# Antibody Fv variants against the UPF0251 protein GX581_04255

A surface of mixed charge is awkward for an antibody to cover, because every polar group it buries gives up water and needs a new partner. The site on GX581_04255, a UPF0251 protein from Clostridia, is such a surface. Acidic and basic side chains are spread over its helices, strands and loops, with a few aromatic and aliphatic residues among them.

Target sequence: MSRPRKFRKVCQMPDNSRFGPLDAPEGINDYVNMTVDEYETIRLIDLEGFNQEECAQQMNVARTTVQGIYVNARRKLAESLVEGKGLLIDGGEYTLCEEADDVCGPGCRRRRRGQGGNHRRGR

Starting Fv: VH: EVQLVESGGGLVQPGGSLRLSCAASGFTFSDYSMNWVRQAPGKGLEWVSWIHSDGSFTYYADSVKGRFTISRDNAKNSLSLQMNSLRDEDTAVYYCARFGPLDAGWGMDVWGQGTTVTVSS VL: DIQMTQSPSSVSASVGDRVTITCRASQGVTGDLAWYQQKPGKAPKFLILAASILYSGVPSRFSGSGSGTDFTLTISSLQPEDFATYYCLQRYLYPFTFGGGTKVEIK

This is the structural model for those sequences.
Amino acid sequence: MSRPRKFRKVCQMPDNSRFGPLDAPEGINDYVNMTVDEYETIRLIDLEGFNQEECAQQMNVARTTVQGIYVNARRKLAESLVEGKGLLIDGGEYTLCEEADDVCGPGCRRRRRGQGGNHRRGR
Amino acid sequence: EVQLVESGGGLVQPGGSLRLSCAASGFTFSDYSMNWVRQAPGKGLEWVSWIHSDGSFTYYADSVKGRFTISRDNAKNSLSLQMNSLRDEDTAVYYCARFGPLDAGWGMDVWGQGTTVTVSS
Amino acid sequence: DIQMTQSPSSVSASVGDRVTITCRASQGVTGDLAWYQQKPGKAPKFLILAASILYSGVPSRFSGSGSGTDFTLTISSLQPEDFATYYCLQRYLYPFTFGGGTKVEIK
């Protein structure tokens, strides 16, 4: 009630939280901040092949909420890539799926077991 | 109770150094990224520095870059700000404040009461 | 760096009035904007996350809106305890930057 409408359920923290152009001549000076829930929508939709409705079920939010998060995440990726800025993953309105809860969705188990799995199509 | 307490403020001459500390209690400190925010007398808030929850990287406002160093000791639940080459414009109340992945995550939801740094000849 | 411009710099209003404060970013920040309240001699308090979501315990008379570059904080019916200075903060691009503040004075 007193919290944001829904915390987005996220499998785990990203293994890496900082990304950027390897060929930046003076290093990376500018970082775009991508939230952990934004990162999760990219992982579920673009890497694991979920549609927005499946992503919404996994993250325990409405599909329209996923649409908004995903659009923002894609803009941040584009700015990082096109403008040569770093990307830093931190913050956001999420809760971690605890292993002891047994309520983790299919996107979590497949990621932990090494991927390339049933939800990811080839090229 | 979730609490942040700053210490280490004081009077220092221009060009001098000072080390601020922030003691955290009542929450899992290592889950939260941390900030220093300052406020000069009669002025607005200015973000100074940020450090990732695991201490692996830091960021600074241009006004302090190269002079200030943020650090954390997660085993001791402490945040620090080493301030070198201090200038008159660094005179301010310095607050520590948390960002964290386990709460609202986006706002600085817990602040200390501040410690005053005065840089004066 | 992203500049955050707040307006007005101050406003005088009576209890019960509707007060609107604006914050403008020098580039798009999506919804990565927060609002803070600060009373004299006190540390700031977090009010609004993600441009529009009230933080826990914040009265429902506060609301936030906006996306991209233009953001608004509204107090629907000003109360005596709302006398304070209000700041926006963008967390889209490092370094994070505050607006210059808006002081709300009760008559």

All structures here were computed, and each verdict on binding rests on an assessment of the modelled interface, with nothing measured. Residues are numbered sequentially along each chain, not by an antibody scheme. A script chose the swaps, and each candidate was built on and compared with the parent sequence, meaning the best design up to that point.

Candidate 1. Heavy-chain G105P, in CDR-H3, ranked lower than the starting design and was dropped. Neither version could be placed reliably on the target, so contacts did not explain the result. Proline restricts the backbone and lacks the amide hydrogen that glycine offers, and either property may have suited this loop poorly.

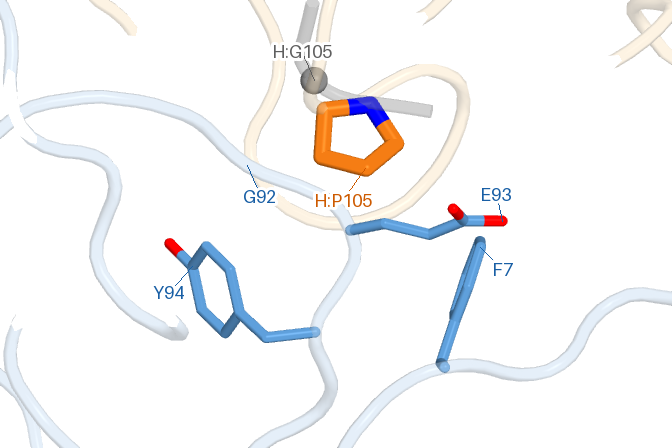
Heavy-chain G105P is shown with target Phe7, Gly92, Glu93 and Tyr94, with the old side chain in gray, the new one in orange and target residues in blue. Each close-up shows one of several predicted models, with close polar atoms joined by dashes; some don't hold up in repeat predictions, and the text doesn't count them.

Candidate 2. Light-chain T30E + L93F reduced predicted binding, and the starting design remained the parent sequence. The pair put a negative charge in CDR-L1 and an aromatic ring in CDR-L3. The orientation of the Fv was uncertain both before and after, leaving no contacts to compare, and this candidate alone could not show which swap was responsible.

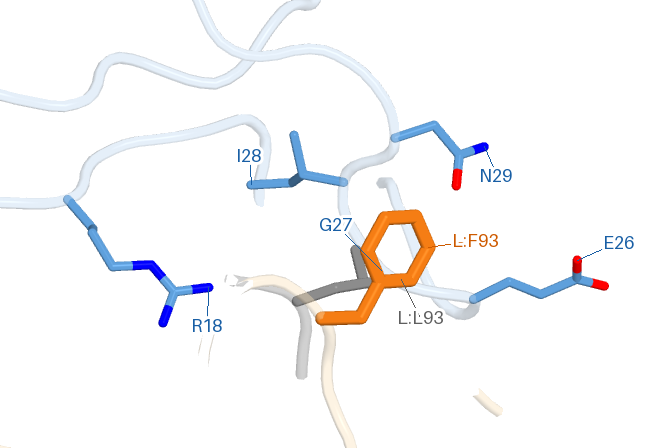
Light-chain L93F is shown with the old binder laid onto the new pose, alongside target Arg18, Glu26, Gly27, Ile28 and Asn29.

Candidate 3. Light-chain I53N, in CDR-L2, was predicted to be helpful and entered the parent sequence. With isoleucine the Fv had no well-defined position, whereas with asparagine it settled on the target, and the new amide hydrogen-bonded to target Glu93. A hydrogen-bond donor was probably a better neighbor for that carboxylate than a branched hydrocarbon, which could offer nothing in place of displaced water.

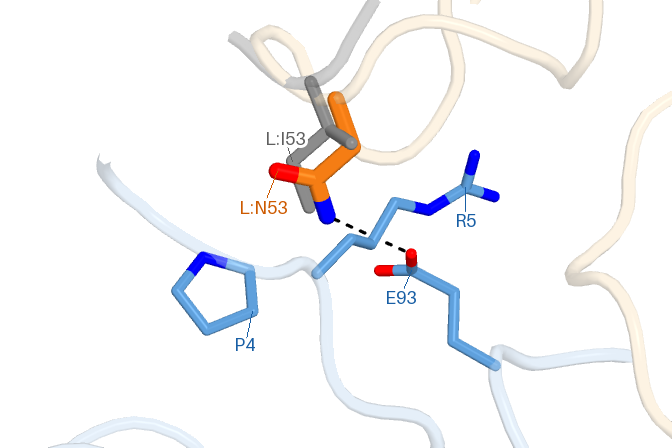
Light-chain I53N is shown with target Pro4, Arg5 and Glu93.

Candidate 4. Light-chain T30E, this time alone, ranked far lower than the parent sequence and was not kept. The CDR-L1 threonine had rested against target Asn72, and with glutamate the model no longer found a dependable arrangement of the complex. A longer, charged side chain may have been hard to fit and desolvate in a space that suited a compact, neutral one.

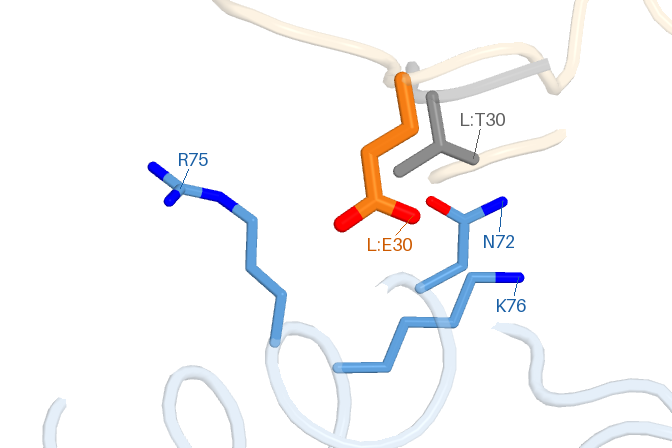
Light-chain T30E is shown with target Asn72, Arg75 and Lys76.

Candidate 5. With light-chain G31D, the next position along CDR-L1, predicted binding was improved, and the swap was carried forward. Glycine had made no consistent contact, while aspartate hydrogen-bonded to Asn72 on a target helix. Its short carboxylate plausibly made a well-placed acceptor for that amide. The gain came despite the loss of a salt bridge between light-chain Arg91 and target Asp90.

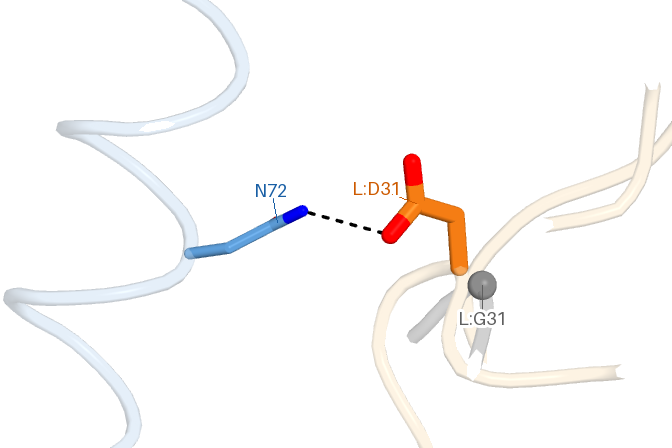
Light-chain G31D is shown with target Asn72.

Candidate 6. Light-chain Y92R, in CDR-L3, was predicted to be very harmful, so the tyrosine stayed. It had packed against target Val32, Lys76 and Glu79, hydrogen-bonded to Glu79, and paired its backbone with that of target Asn33. With arginine, no trustworthy placement remained. Although arginine could in principle pair with Glu79, it probably could not replace the ring's packing, and it may have been repelled by Lys76.

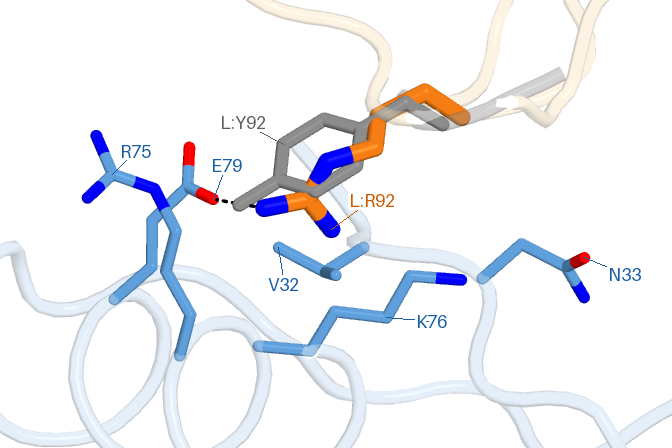
Light-chain Y92R is shown with target Val32, Asn33, Arg75, Lys76 and Glu79.

Candidate 7. Heavy-chain Y59F, in CDR-H2, left predicted binding essentially unchanged and was not adopted. Removing the hydroxyl cost a hydrogen bond to the backbone of target Asn29, but the ring still lay against target Tyr31. Elsewhere, heavy-chain Ser33 lost its hydrogen bond to target Asp90, and heavy-chain Leu102 gained packing on target Phe7. Target Asp30 picked up a contact from light-chain Leu93 but also came near the like charge of light-chain Asp1. On balance, the hydroxyl appeared dispensable.

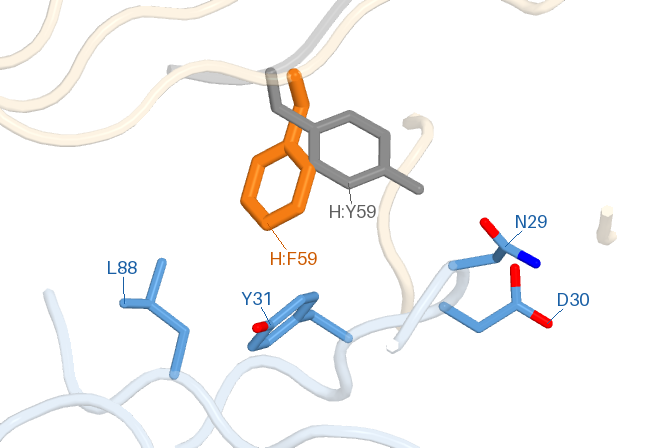
Heavy-chain Y59F is shown with target Asn29, Asp30, Tyr31 and Leu88.

Candidate 8. Light-chain L93Y, in CDR-L3, ranked lower and was set aside. Leucine had packed only against target Val32, whereas tyrosine spread over target Asp30, Tyr31, Val32 and Lys85 and hydrogen-bonded to Asp30. These added contacts did not account for the decline. Light-chain Gln27 lost its hydrogen bond to target Glu79, which suggested that making room for the ring may have disturbed the surrounding fit.

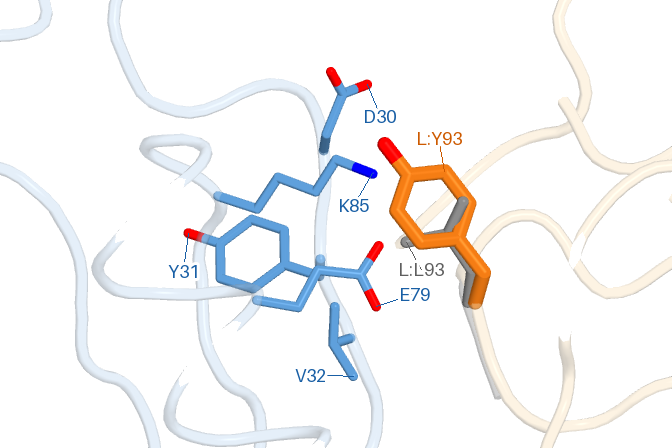
Light-chain L93Y is shown with target Asp30, Tyr31, Val32, Glu79 and Lys85.

Candidate 9. Light-chain L93F on its own sharply reduced predicted binding, and leucine was retained. Where leucine had sat against target Val32, phenylalanine left the whole complex poorly defined. Taken with the tyrosine result, this suggested that a rigid aromatic ring fitted here less well than a smaller aliphatic side chain. Tyrosine may have recovered part of the cost through its hydrogen bond, an option that phenylalanine's side chain lacked.

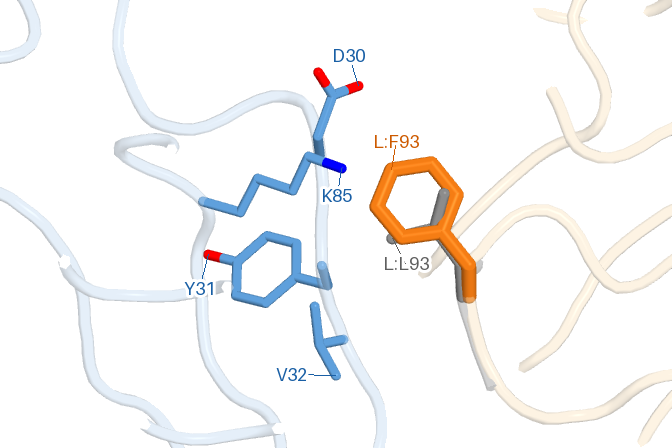
Light-chain L93F is shown with target Asp30, Tyr31, Val32 and Lys85.

Candidate 10. Heavy-chain A104V, in CDR-H3, was predicted to be harmless but brought no advantage, so the parent sequence stood. Alanine and valine alike only grazed target Arg5 and Phe7. The extra carbon atoms apparently found neither a pocket to fill nor an obstacle.

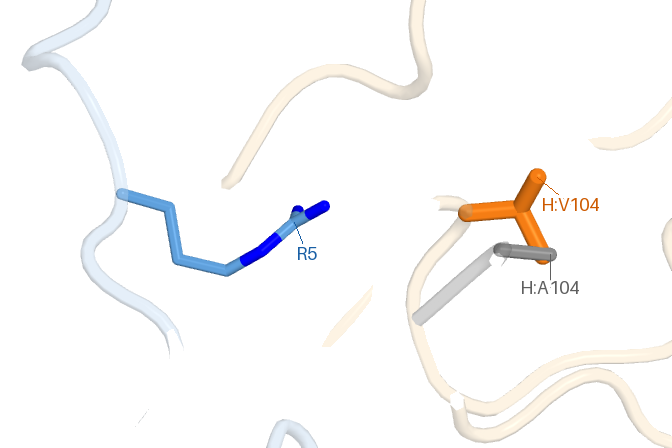
Heavy-chain A104V is shown with target Arg5.

Candidate 11. Heavy-chain P101R, also in CDR-H3, ranked higher and became the parent sequence. Proline had brushed target Gly92 and Tyr94, and arginine added only an equally faint contact with target Glu99. Elsewhere, heavy-chain His52 gained a hydrogen bond to target Ser17 and heavy-chain Leu102 packed against target Phe7, while light-chain Gln27 lost its bond to target Glu79. Attraction toward the acidic Glu99, a loop freed from proline's constraint, or both may have helped, but the direct contacts were too slight to decide.

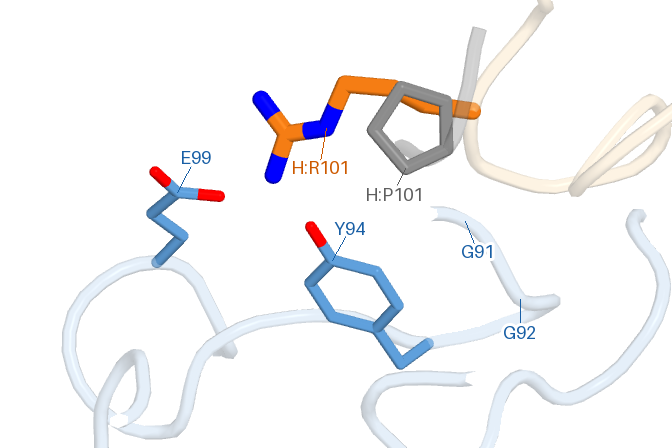
Heavy-chain P101R is shown with target Gly91, Gly92, Tyr94 and Glu99.

Candidate 12. Heavy-chain R101F + light-chain Y92R ranked far lower, and neither swap was kept. The arginine's light contacts with target Gly92, Tyr94 and Glu99, and the tyrosine's network with target Val32, Asn33, Lys76 and Glu79, gave way to an unreliable model. Because light-chain Y92R had caused a similar collapse alone, it was probably sufficient here, and the effect of phenylalanine at heavy-chain 101 remained unknown.

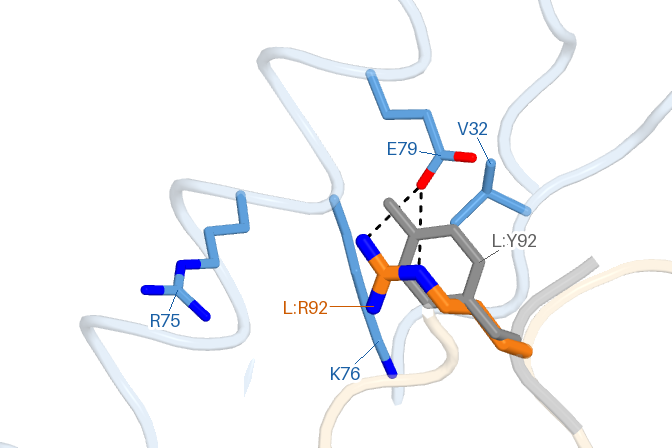
Light-chain Y92R is shown with target Val32, Arg75, Lys76 and Glu79.

Candidate 13. After light-chain N53H, predicted binding was about the same, and asparagine was retained. In this parent sequence the asparagine only skimmed target Glu93, while histidine both packed against it and hydrogen-bonded to it. The closer contact earned no clear benefit. Across isoleucine, asparagine and histidine, polarity at this CDR-L2 position seemed to matter more than any particular bond.

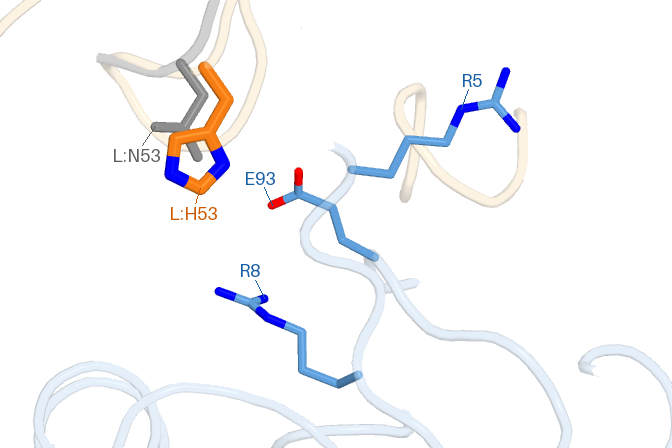
Light-chain N53H is shown with target Arg5, Arg8 and Glu93.

Candidate 14. Heavy-chain Y59A + R101N was predicted to be strongly harmful and was discarded. Alanine gave up the tyrosine's packing on target Tyr31 and its bond to the target Asn29 backbone, and asparagine lost the arginine's faint contacts with target Gly92, Tyr94 and Glu99. Heavy-chain Trp50 and His52 also lost their contacts with target Asp90 and Ser17, respectively. Light-chain Gln27 regained its bond to target Glu79, and light-chain Asp1 approached target Asp30. Shortening both side chains probably loosened the heavy-chain side of the interface, though their shares could not be separated.

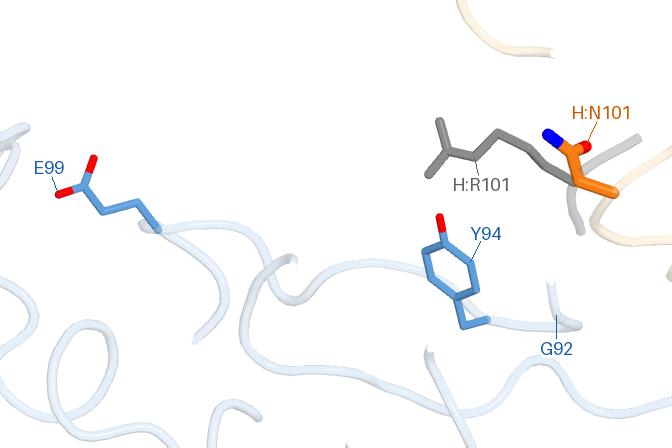
Heavy-chain R101N is shown with target Gly92, Tyr94 and Glu99.

Candidate 15. Heavy-chain Y59V + L102Q improved predicted binding, and both swaps were kept. In CDR-H2, valine exchanged the tyrosine's contacts with target Asn29 and Tyr31 for a glancing touch on target Leu88. In CDR-H3, glutamine packed against target Phe7 as leucine had. Light-chain Asp1 again came near the like-charged target Asp30. These contacts did not explain the gain. Glutamine may have suited partly exposed surroundings while preserving the packing, but neither swap was tested alone.

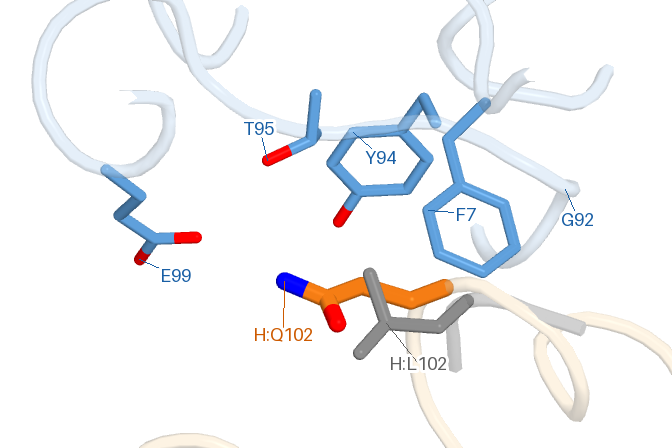
Heavy-chain L102Q is shown with target Phe7, Gly92, Tyr94, Thr95 and Glu99.

Candidate 15 was the best design overall, ranking far higher than the start and giving a confidently modelled interface. It carried light-chain I53N + G31D and heavy-chain Y59V + P101R + L102Q.

Final Fv: VH: EVQLVESGGGLVQPGGSLRLSCAASGFTFSDYSMNWVRQAPGKGLEWVSWIHSDGSFTVYADSVKGRFTISRDNAKNSLSLQMNSLRDEDTAVYYCARFGRQDAGWGMDVWGQGTTVTVSS VL: DIQMTQSPSSVSASVGDRVTITCRASQGVTDDLAWYQQKPGKAPKFLILAASNLYSGVPSRFSGSGSGTDFTLTISSLQPEDFATYYCLQRYLYPFTFGGGTKVEIK

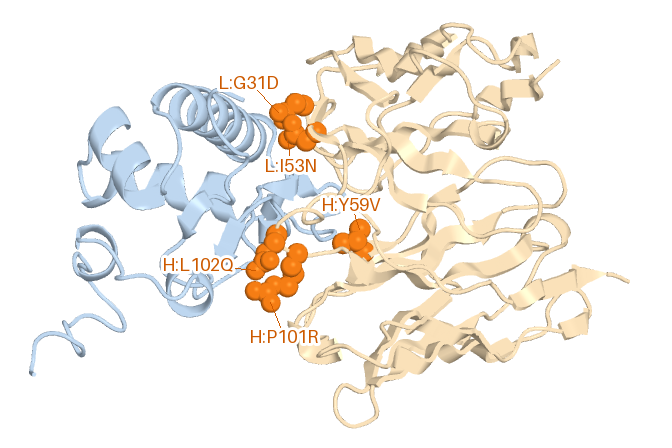
The whole final complex is shown with the target in pale blue, the binder in pale orange and the side chains that differ from the start as orange spheres.

On the light chain, the predictions favored tyrosine at 92, combining ring packing with a hydrogen bond to target Glu79. Light-chain Tyr92 and Tyr94 paired their backbones with the target strand at Asn33 and Tyr31, and between them the aliphatic Leu93 lay against target Val32 and Lys85. Small polar residues, light-chain Thr30 and Asp31, suited target Asn72. A polar residue was also preferred at light-chain 53, where asparagine finally rested on target Arg5. Salt bridges joined light-chain Asp32 and Arg91 to target Lys76 and Asp90, respectively, although neither position was varied.

On the heavy chain, the predictions favored arginine at 101, which in the final model formed a salt bridge with target Glu99, and glycine at 105, whose backbone bonded to target Gly92. Heavy-chain Val59 and Gln102 were supported only as a pair. The unvaried heavy-chain aromatics Trp50, Phe57 and Trp106 supplied packing around target Leu88 and Gly92. The predictions argued against arginine at light-chain 92, aromatic rings at light-chain 93, glutamate at light-chain 30, proline at heavy-chain 105, and the combination of heavy-chain Ala59 with Asn101.